Mutations in a minibinder designed against a bacterial SPOR domain-containing protein

The starting design is an 83-residue minibinder that meets its target, a bacterial SPOR domain-containing protein, through a short strand, a long loop and several helices. Binding throughout is a computational prediction, and neither structures nor outcomes are measured.

Target sequence: MPDTSKIINGKKFMWDFVIYESKKEAQDLMQKFKDDGFEVELIEEENKYLLYTRRVVTEIVVEGEAPV

Starting design: QRYRYTLEQVAAIHIEHVMRDPALFRRWRRRFARKYGPEFKARLDGPEGREAFADALHFYITQRAPREVRFRSHAALLAFVRQ

In silico complex, binder last:
């Protein structure tokens, strides 16, 4: 089973829990992730393809006083 | 005044909360084992199980988060991450 996460270029990427049999299928899903606001890395292992994903920053904005 | 956090910061708080509560931890482990199948279940039961669980929960959270989320107070944020 693939690693559930990897550090790539100093950032933590999470596996999408799918093992792709074809590169074309992996590339199509990779583009969909990128369109949804993810950074994605395609890794080839043992004639299979893996996508490691990282959400491009979603800001959590909190109003009011700072926490105690 | 506004305070900004990354999704990673908020996810870490949520993951810690879930993993500290035995009932929540069991519920989510069972959900992920069903969702991702027997090979992942074996990983969850093994020596790297807590890390694999945290990664699965992190992925789950980031898939569902909108690009921006606003809370009217830090109390509201904490209530959200502790669900």
């Amino acid at each position: 089973m693939p690693d559930t996460s990897k550090i790539i270029n100093g950032k933590k990427f999470m596996w999408d829990f799918v093992i792709y049999e074809s590169k074309k299928e992996a590339q199509d899903l990779m583009q969909k992730f990128k369109d949804d606001g993810f950074e994605v890395e395609l890794i080839e292992e043992e004639n299979k393809y893996l996508l490691y994903t990282r959400r491009v920053v979603t800001e959590i904005v909190v109003e009011g006083e700072a926490p105690v | 005044q506004r305070y900004r956090y990354t999704l990673e910061q908020v996810a870490a708080i949520h993951i810690e909360h879930v993993m500290r509560d035995p009932a929540l931890f069991r519920r989510w482990r069972r959900r992920f084992a069903r969702k991702y199948g027997p090979e992942f279940k074996a990983r969850l039961d093994g020596p790297e199980g807590r890390e694999a669980f945290a990664d699965a929960l992190h992925f789950y959270i980031t898939q569902r988060a909108p690009r921006e989320v606003r809370f009217r107070s830090h109390a509201a944020l904490l209530a959200f991450v502790r669900q």

The binder's opening strand and its loop around residues 65–71 both form backbone hydrogen bonds with the target strand running from E59 to E63. The binder's second, third and fourth helices rest against the target's N-terminus and the patch around its M14 and F17. Each candidate is compared with the template, the best design up to that point.

The first candidate carries R43A. In the binder's third helix, R43 lies against target M1 and hydrogen-bonds to its backbone. The candidate comes out behind in the prediction and is dropped. No reliable binding arrangement emerges, probably because alanine has neither the reach nor the hydrogen-bond donors to hold the target's N-terminus.

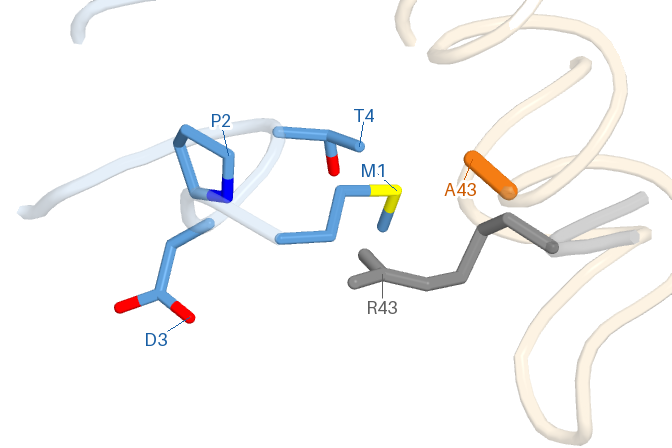
R43A beside target M1, P2, D3 and T4, with the old side chain gray, the new one orange and target residues blue. These views use one predicted model apiece and draw its polar contacts as dashes; only those that persist from model to model count as bonds in the text.

The next candidate combines Y3L+F40I+F59D. Strand residue Y3 pairs with the backbone of target V62 and contacts E65 and A66. Among the helices, F40 touches target M1 and F17, while F59 nestles against target M14, D16, F17 and F33. Predicted binding is far weaker, and the template stands. The complex is too uncertain to interpret, but F59D is a plausible cause, since it would put a negative charge into a largely hydrophobic patch beside target D16.

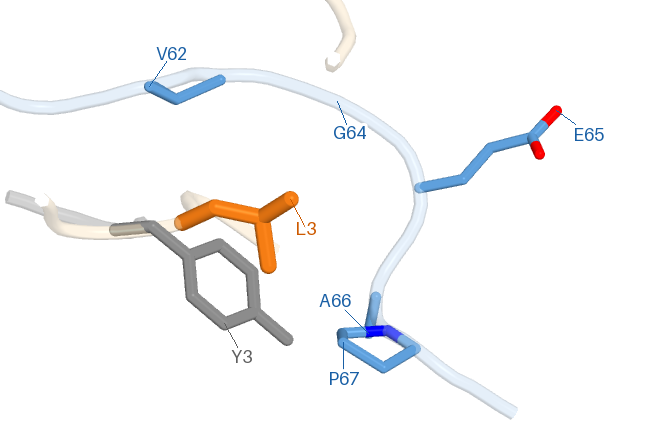
Y3L with target V62, G64, E65, A66 and P67.

L7I alters a residue in the first helix that leans on target R55 and T58. The calculation favors it, and it enters the template. Isoleucine keeps both partners. Elsewhere, binder R2 gains a salt bridge to target E63 and binder F71 meets target V62, while binder F59 loses target M14. Branching nearer the backbone may seat the strand region better, though the local contacts do not explain the gain.

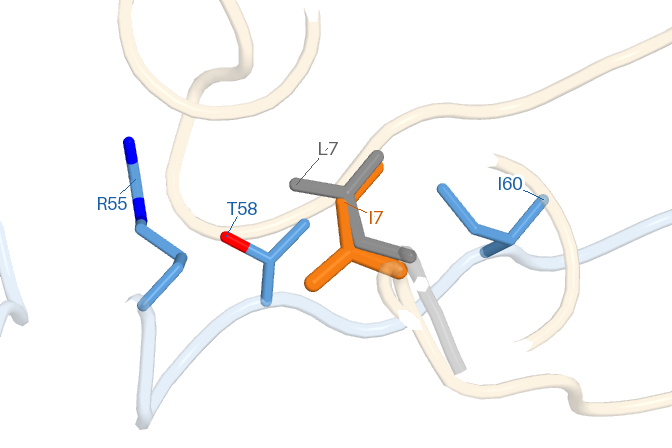
L7I with target R55, T58 and I60.

In Y3R+Q63L+R72S, Y3 now holds only its backbone pairing with target V62. Q63, in the fourth helix, grazes target F38 and R55, and loop residue R72 grazes target E63. This combination is expected to help, and all three mutations are kept. R3 preserves the pairing, L63 also brushes target F33, and S72 remains peripheral. Binder E68 no longer sits near the like-charged target E59. Relief of that repulsion, or leucine's suitability for aromatic neighbors, could contribute, but no single mutation can be credited.

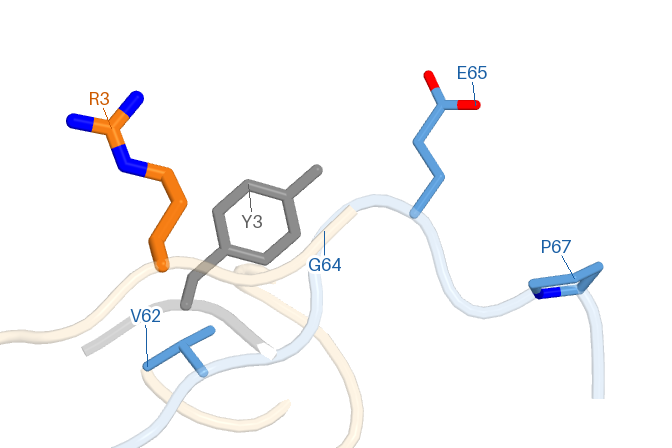
Y3R with target V62, G64, E65 and P67.

H58W enlarges a fourth-helix side chain that rests on target M14. It is disfavored by the calculation and is not retained. Tryptophan still touches M14, binder F59 regains that residue, and binder I7 reaches target V57. These added contacts do not account for the decline, although the larger ring may fit less comfortably.

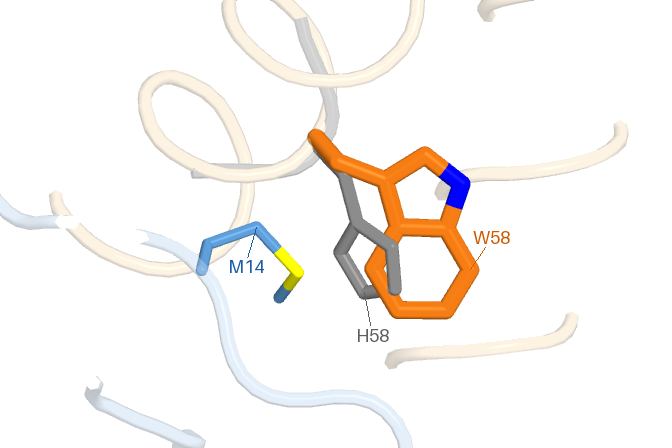
H58W with target M14.

E8D+T62S+R67K shortens three side chains. E8, in the first helix, only skims target R54 and R55. T62, in the fourth, contacts target R55 and bonds to it through its own backbone. Loop residue R67 touches target D36 and hydrogen-bonds to the backbones of D35 and E59. The candidate comes out ahead in the prediction and becomes the template. D8 forms a salt bridge with target R54, and S62 keeps the backbone bond while settling against target F38. K67 has only glancing contacts. The new charge pair and packing may outweigh what R67 supplied.

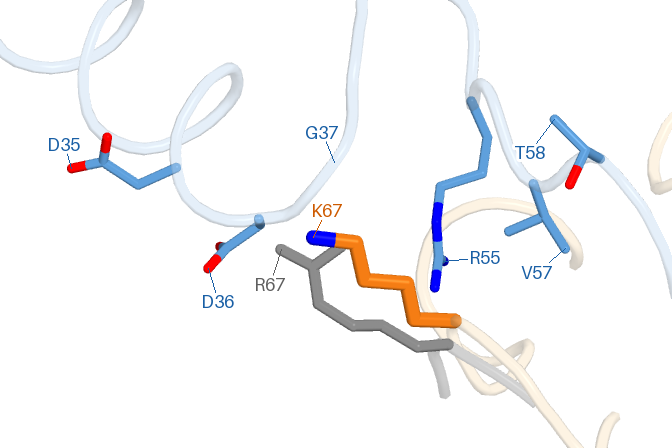
R67K with target D35, D36, G37, R55, V57 and T58.

R4E+A52N+D55Y involves the strand and the fourth helix. R4 forms a salt bridge with target E59 and touches V61, and A52 lies at the edge of target T4. D55 hydrogen-bonds to target T4 and S5 and pairs with the charge of K12. The prediction puts this candidate far behind, so it is discarded. It has no dependable placement on the target. Glutamate would face another acid, and tyrosine would replace a compact charged group with a bulky neutral ring, so either could be responsible.

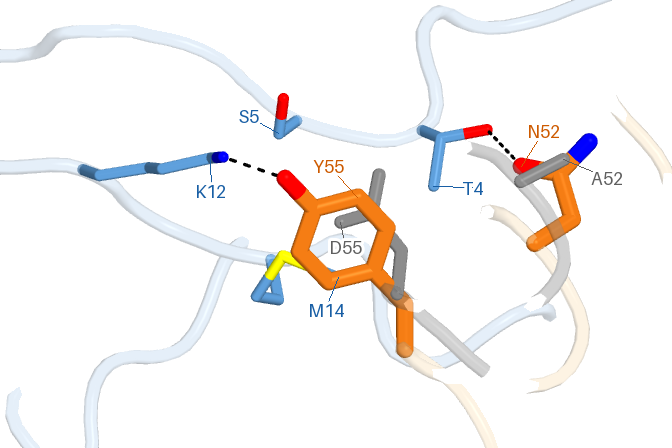
D55Y and A52N with target T4, S5, K12 and M14.

D55E+R70E+S73V lengthens the acid that engages target T4, S5 and K12. It also replaces two loop residues, R70, which brushes target V61, and S73, which brushes target V62 and E63. These mutations are expected to hurt greatly and are left out. The binder's position becomes uncertain. Glutamate may be too long for the hydrogen bonds of D55, while E70 adds negative charge near an acidic target strand.

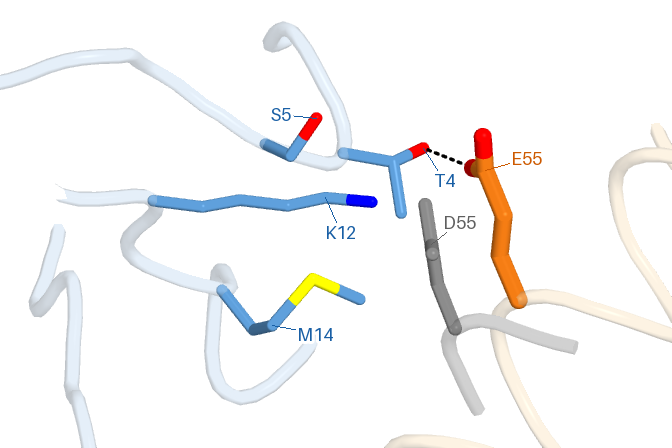
D55E with target T4, S5, K12 and M14.

R3Y+F40S+K67E changes R3, paired by its backbone with target V62; F40, lying against target M1, T4 and F17; and K67, lightly touching target G37, R55 and V57. Predicted binding is weaker, and the template is unchanged. Y3 recovers target E65 and A66, and E67 remains marginal. S40, however, scarcely reaches target M1, and binder F59 loses target F17. Thinner hydrophobic packing is a likely explanation, though F40S is not tested alone.

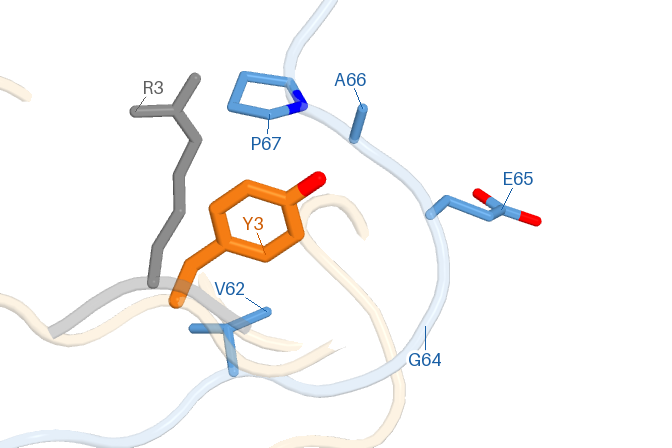
R3Y with target V62, G64, E65, A66 and P67.

Q1H+D55T+F59E replaces Q1, whose backbone bonds to target G64, together with D55 at target T4, S5 and K12 and F59 in the patch around target F17. The calculation strongly disfavors the set, which is not adopted. No trustworthy complex results. Threonine cannot form the salt bridge, and glutamate would bring an acid among hydrophobic neighbors.

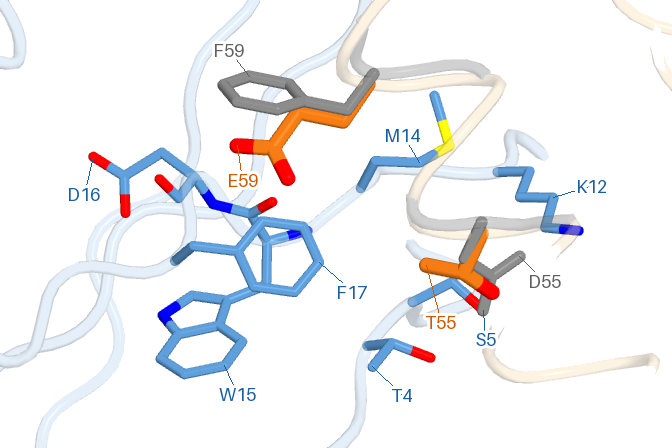
D55T and F59E, laid onto the earlier design's pose, with target T4, S5, K12, M14, W15, D16 and F17.

D45A removes a charge from the third helix, at a position without lasting target contact. The prediction is essentially unchanged, and the template keeps D45. Alanine likewise stays clear of the target, which probably explains the indifference.

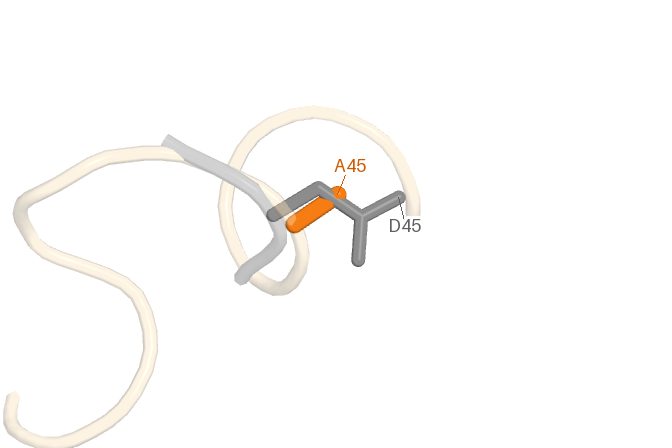
D45A, with no target residue close enough to be drawn.

R2A trims a strand residue that rests on target V61. It comes out about level in the prediction and is not carried forward. Alanine only skims target V61, V62 and E63, while binder V69 regains contact with target I60. The arginine side chain appears dispensable, perhaps because backbone pairing holds this strand.

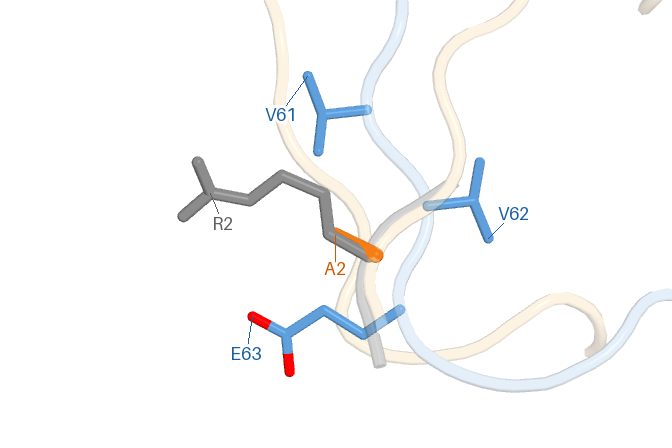
R2A with target V61, V62 and E63.

D55Y+S62M+S72R places larger residues at D55, the partner of target T4, S5 and K12; at S62, which meets target F38 and R55; and at S72, on the fringe of target E63. Predicted binding is much weaker, and none is kept. The model finds no convincing fit. Earlier templates accommodate R72, so suspicion falls on loss of the aspartate or crowding by methionine.

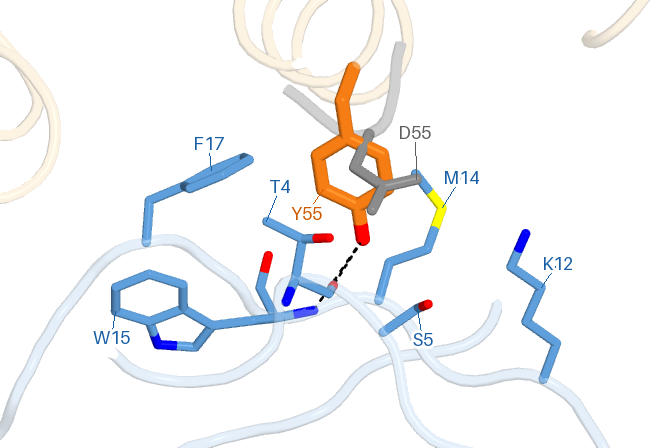
D55Y with target T4, S5, K12, M14, W15 and F17.

R2T+F40Y+D55E+P66V alters R2 at target V61, F40 at target M1, T4 and F17, D55 at target T4, S5 and K12, and loop residue P66, whose backbone bonds to target R55. The candidate falls far behind in the prediction and is set aside. Its docking is again unresolved. Replacement of D55 recurs among such outcomes, although an added hydroxyl at position 40 or a looser loop could also matter.

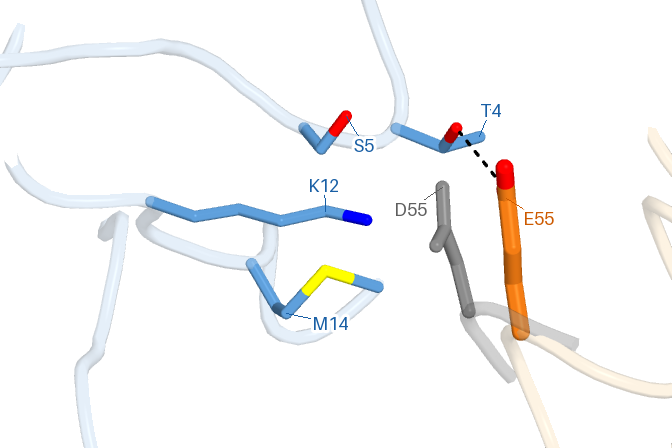
D55E with target T4, S5, K12 and M14.

F40I by itself exchanges the ring contacting target M1, T4 and F17 for a branched aliphatic group. The calculation shows no clear preference, so F40 stays. Isoleucine retains target M1 and F17 and trades T4 for W15. Hydrophobic bulk thus seems sufficient here, which suggests that the large decline with Y3L+F40I+F59D arises mainly from the other mutations.

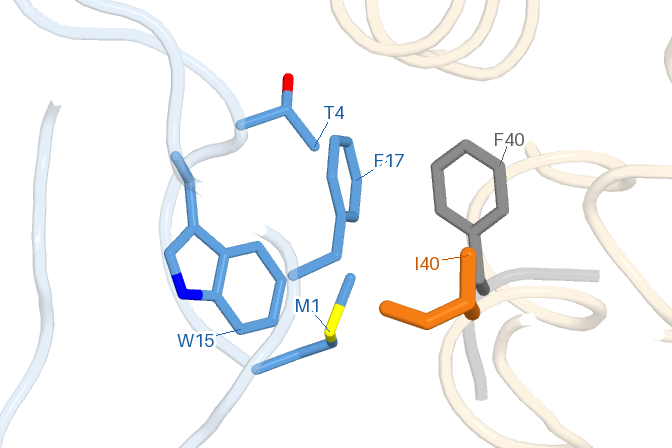
F40I with target M1, T4, W15 and F17.

T6I+E68G+V69E+R70T affects the strand and the long loop. T6 grazes target V57, E68 has no consistent partner, V69 pairs with the backbone of target V61, and R70 just reaches that same residue. Predicted binding is stronger, and all four mutations are kept. I6 and G68 lightly touch target T58 and E59, respectively, E69 preserves the pairing, and T70 now lies against target V61. Threonine suits an extended backbone and may steady this segment, but its contribution is not isolated.

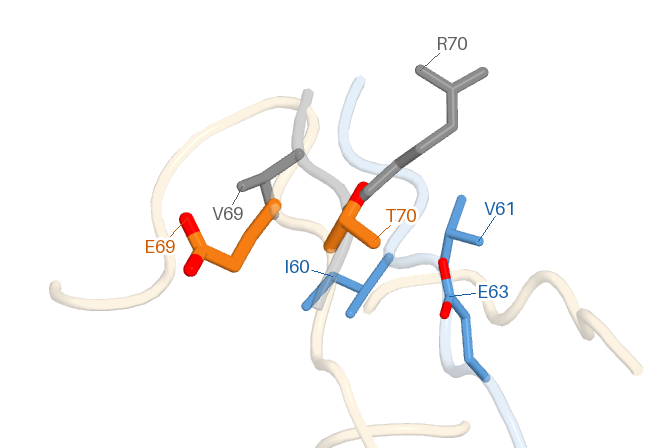
V69E and R70T with target I60, V61 and E63.

This last candidate is the best overall. It carries Y3R+T6I+L7I+E8D+T62S+Q63L+R67K+E68G+V69E+R70T+R72S and comes out far ahead of the starting design in the prediction, with a confidently modelled interface.

Final design: QRRRYIIDQVAAIHIEHVMRDPALFRRWRRRFARKYGPEFKARLDGPEGREAFADALHFYISLRAPKGETFSSHAALLAFVRQ

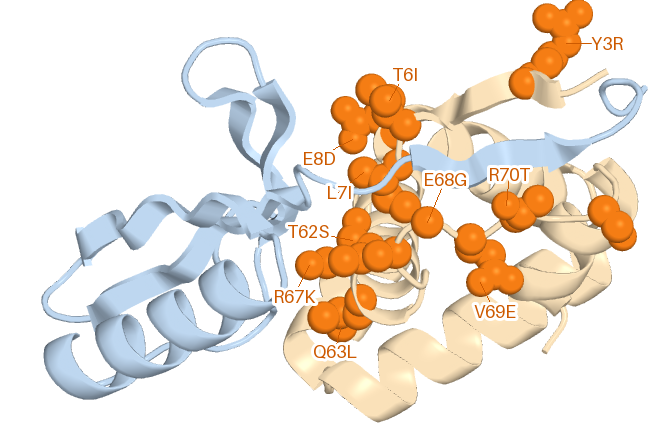
The whole final complex, with the target pale blue, the binder pale orange and side chains that differ from the start as orange spheres.

The predictions favor a binder that pairs with target I60–E63 through the backbones of its residues 3, 5, 69 and 71, where positions 3 and 69 tolerate quite different side chains. They favor isoleucine at binder position 7 and arginine at 43, the latter holding target M1. The hydrophobic patch around target F17 appears to suit phenylalanine at binder position 59 and either phenylalanine or isoleucine at 40. Aspartate at 55, facing target T4, S5 and K12, is worth preserving, since every candidate replacing it falls far behind, although always with other mutations present. Aspartate at 8 opposite target R54, serine at 62 and threonine at 70 each belong to favored combinations. The calculation argues against alanine at 43 and tryptophan at 58 and, less directly, against an acid at 59 or a small polar residue at 40.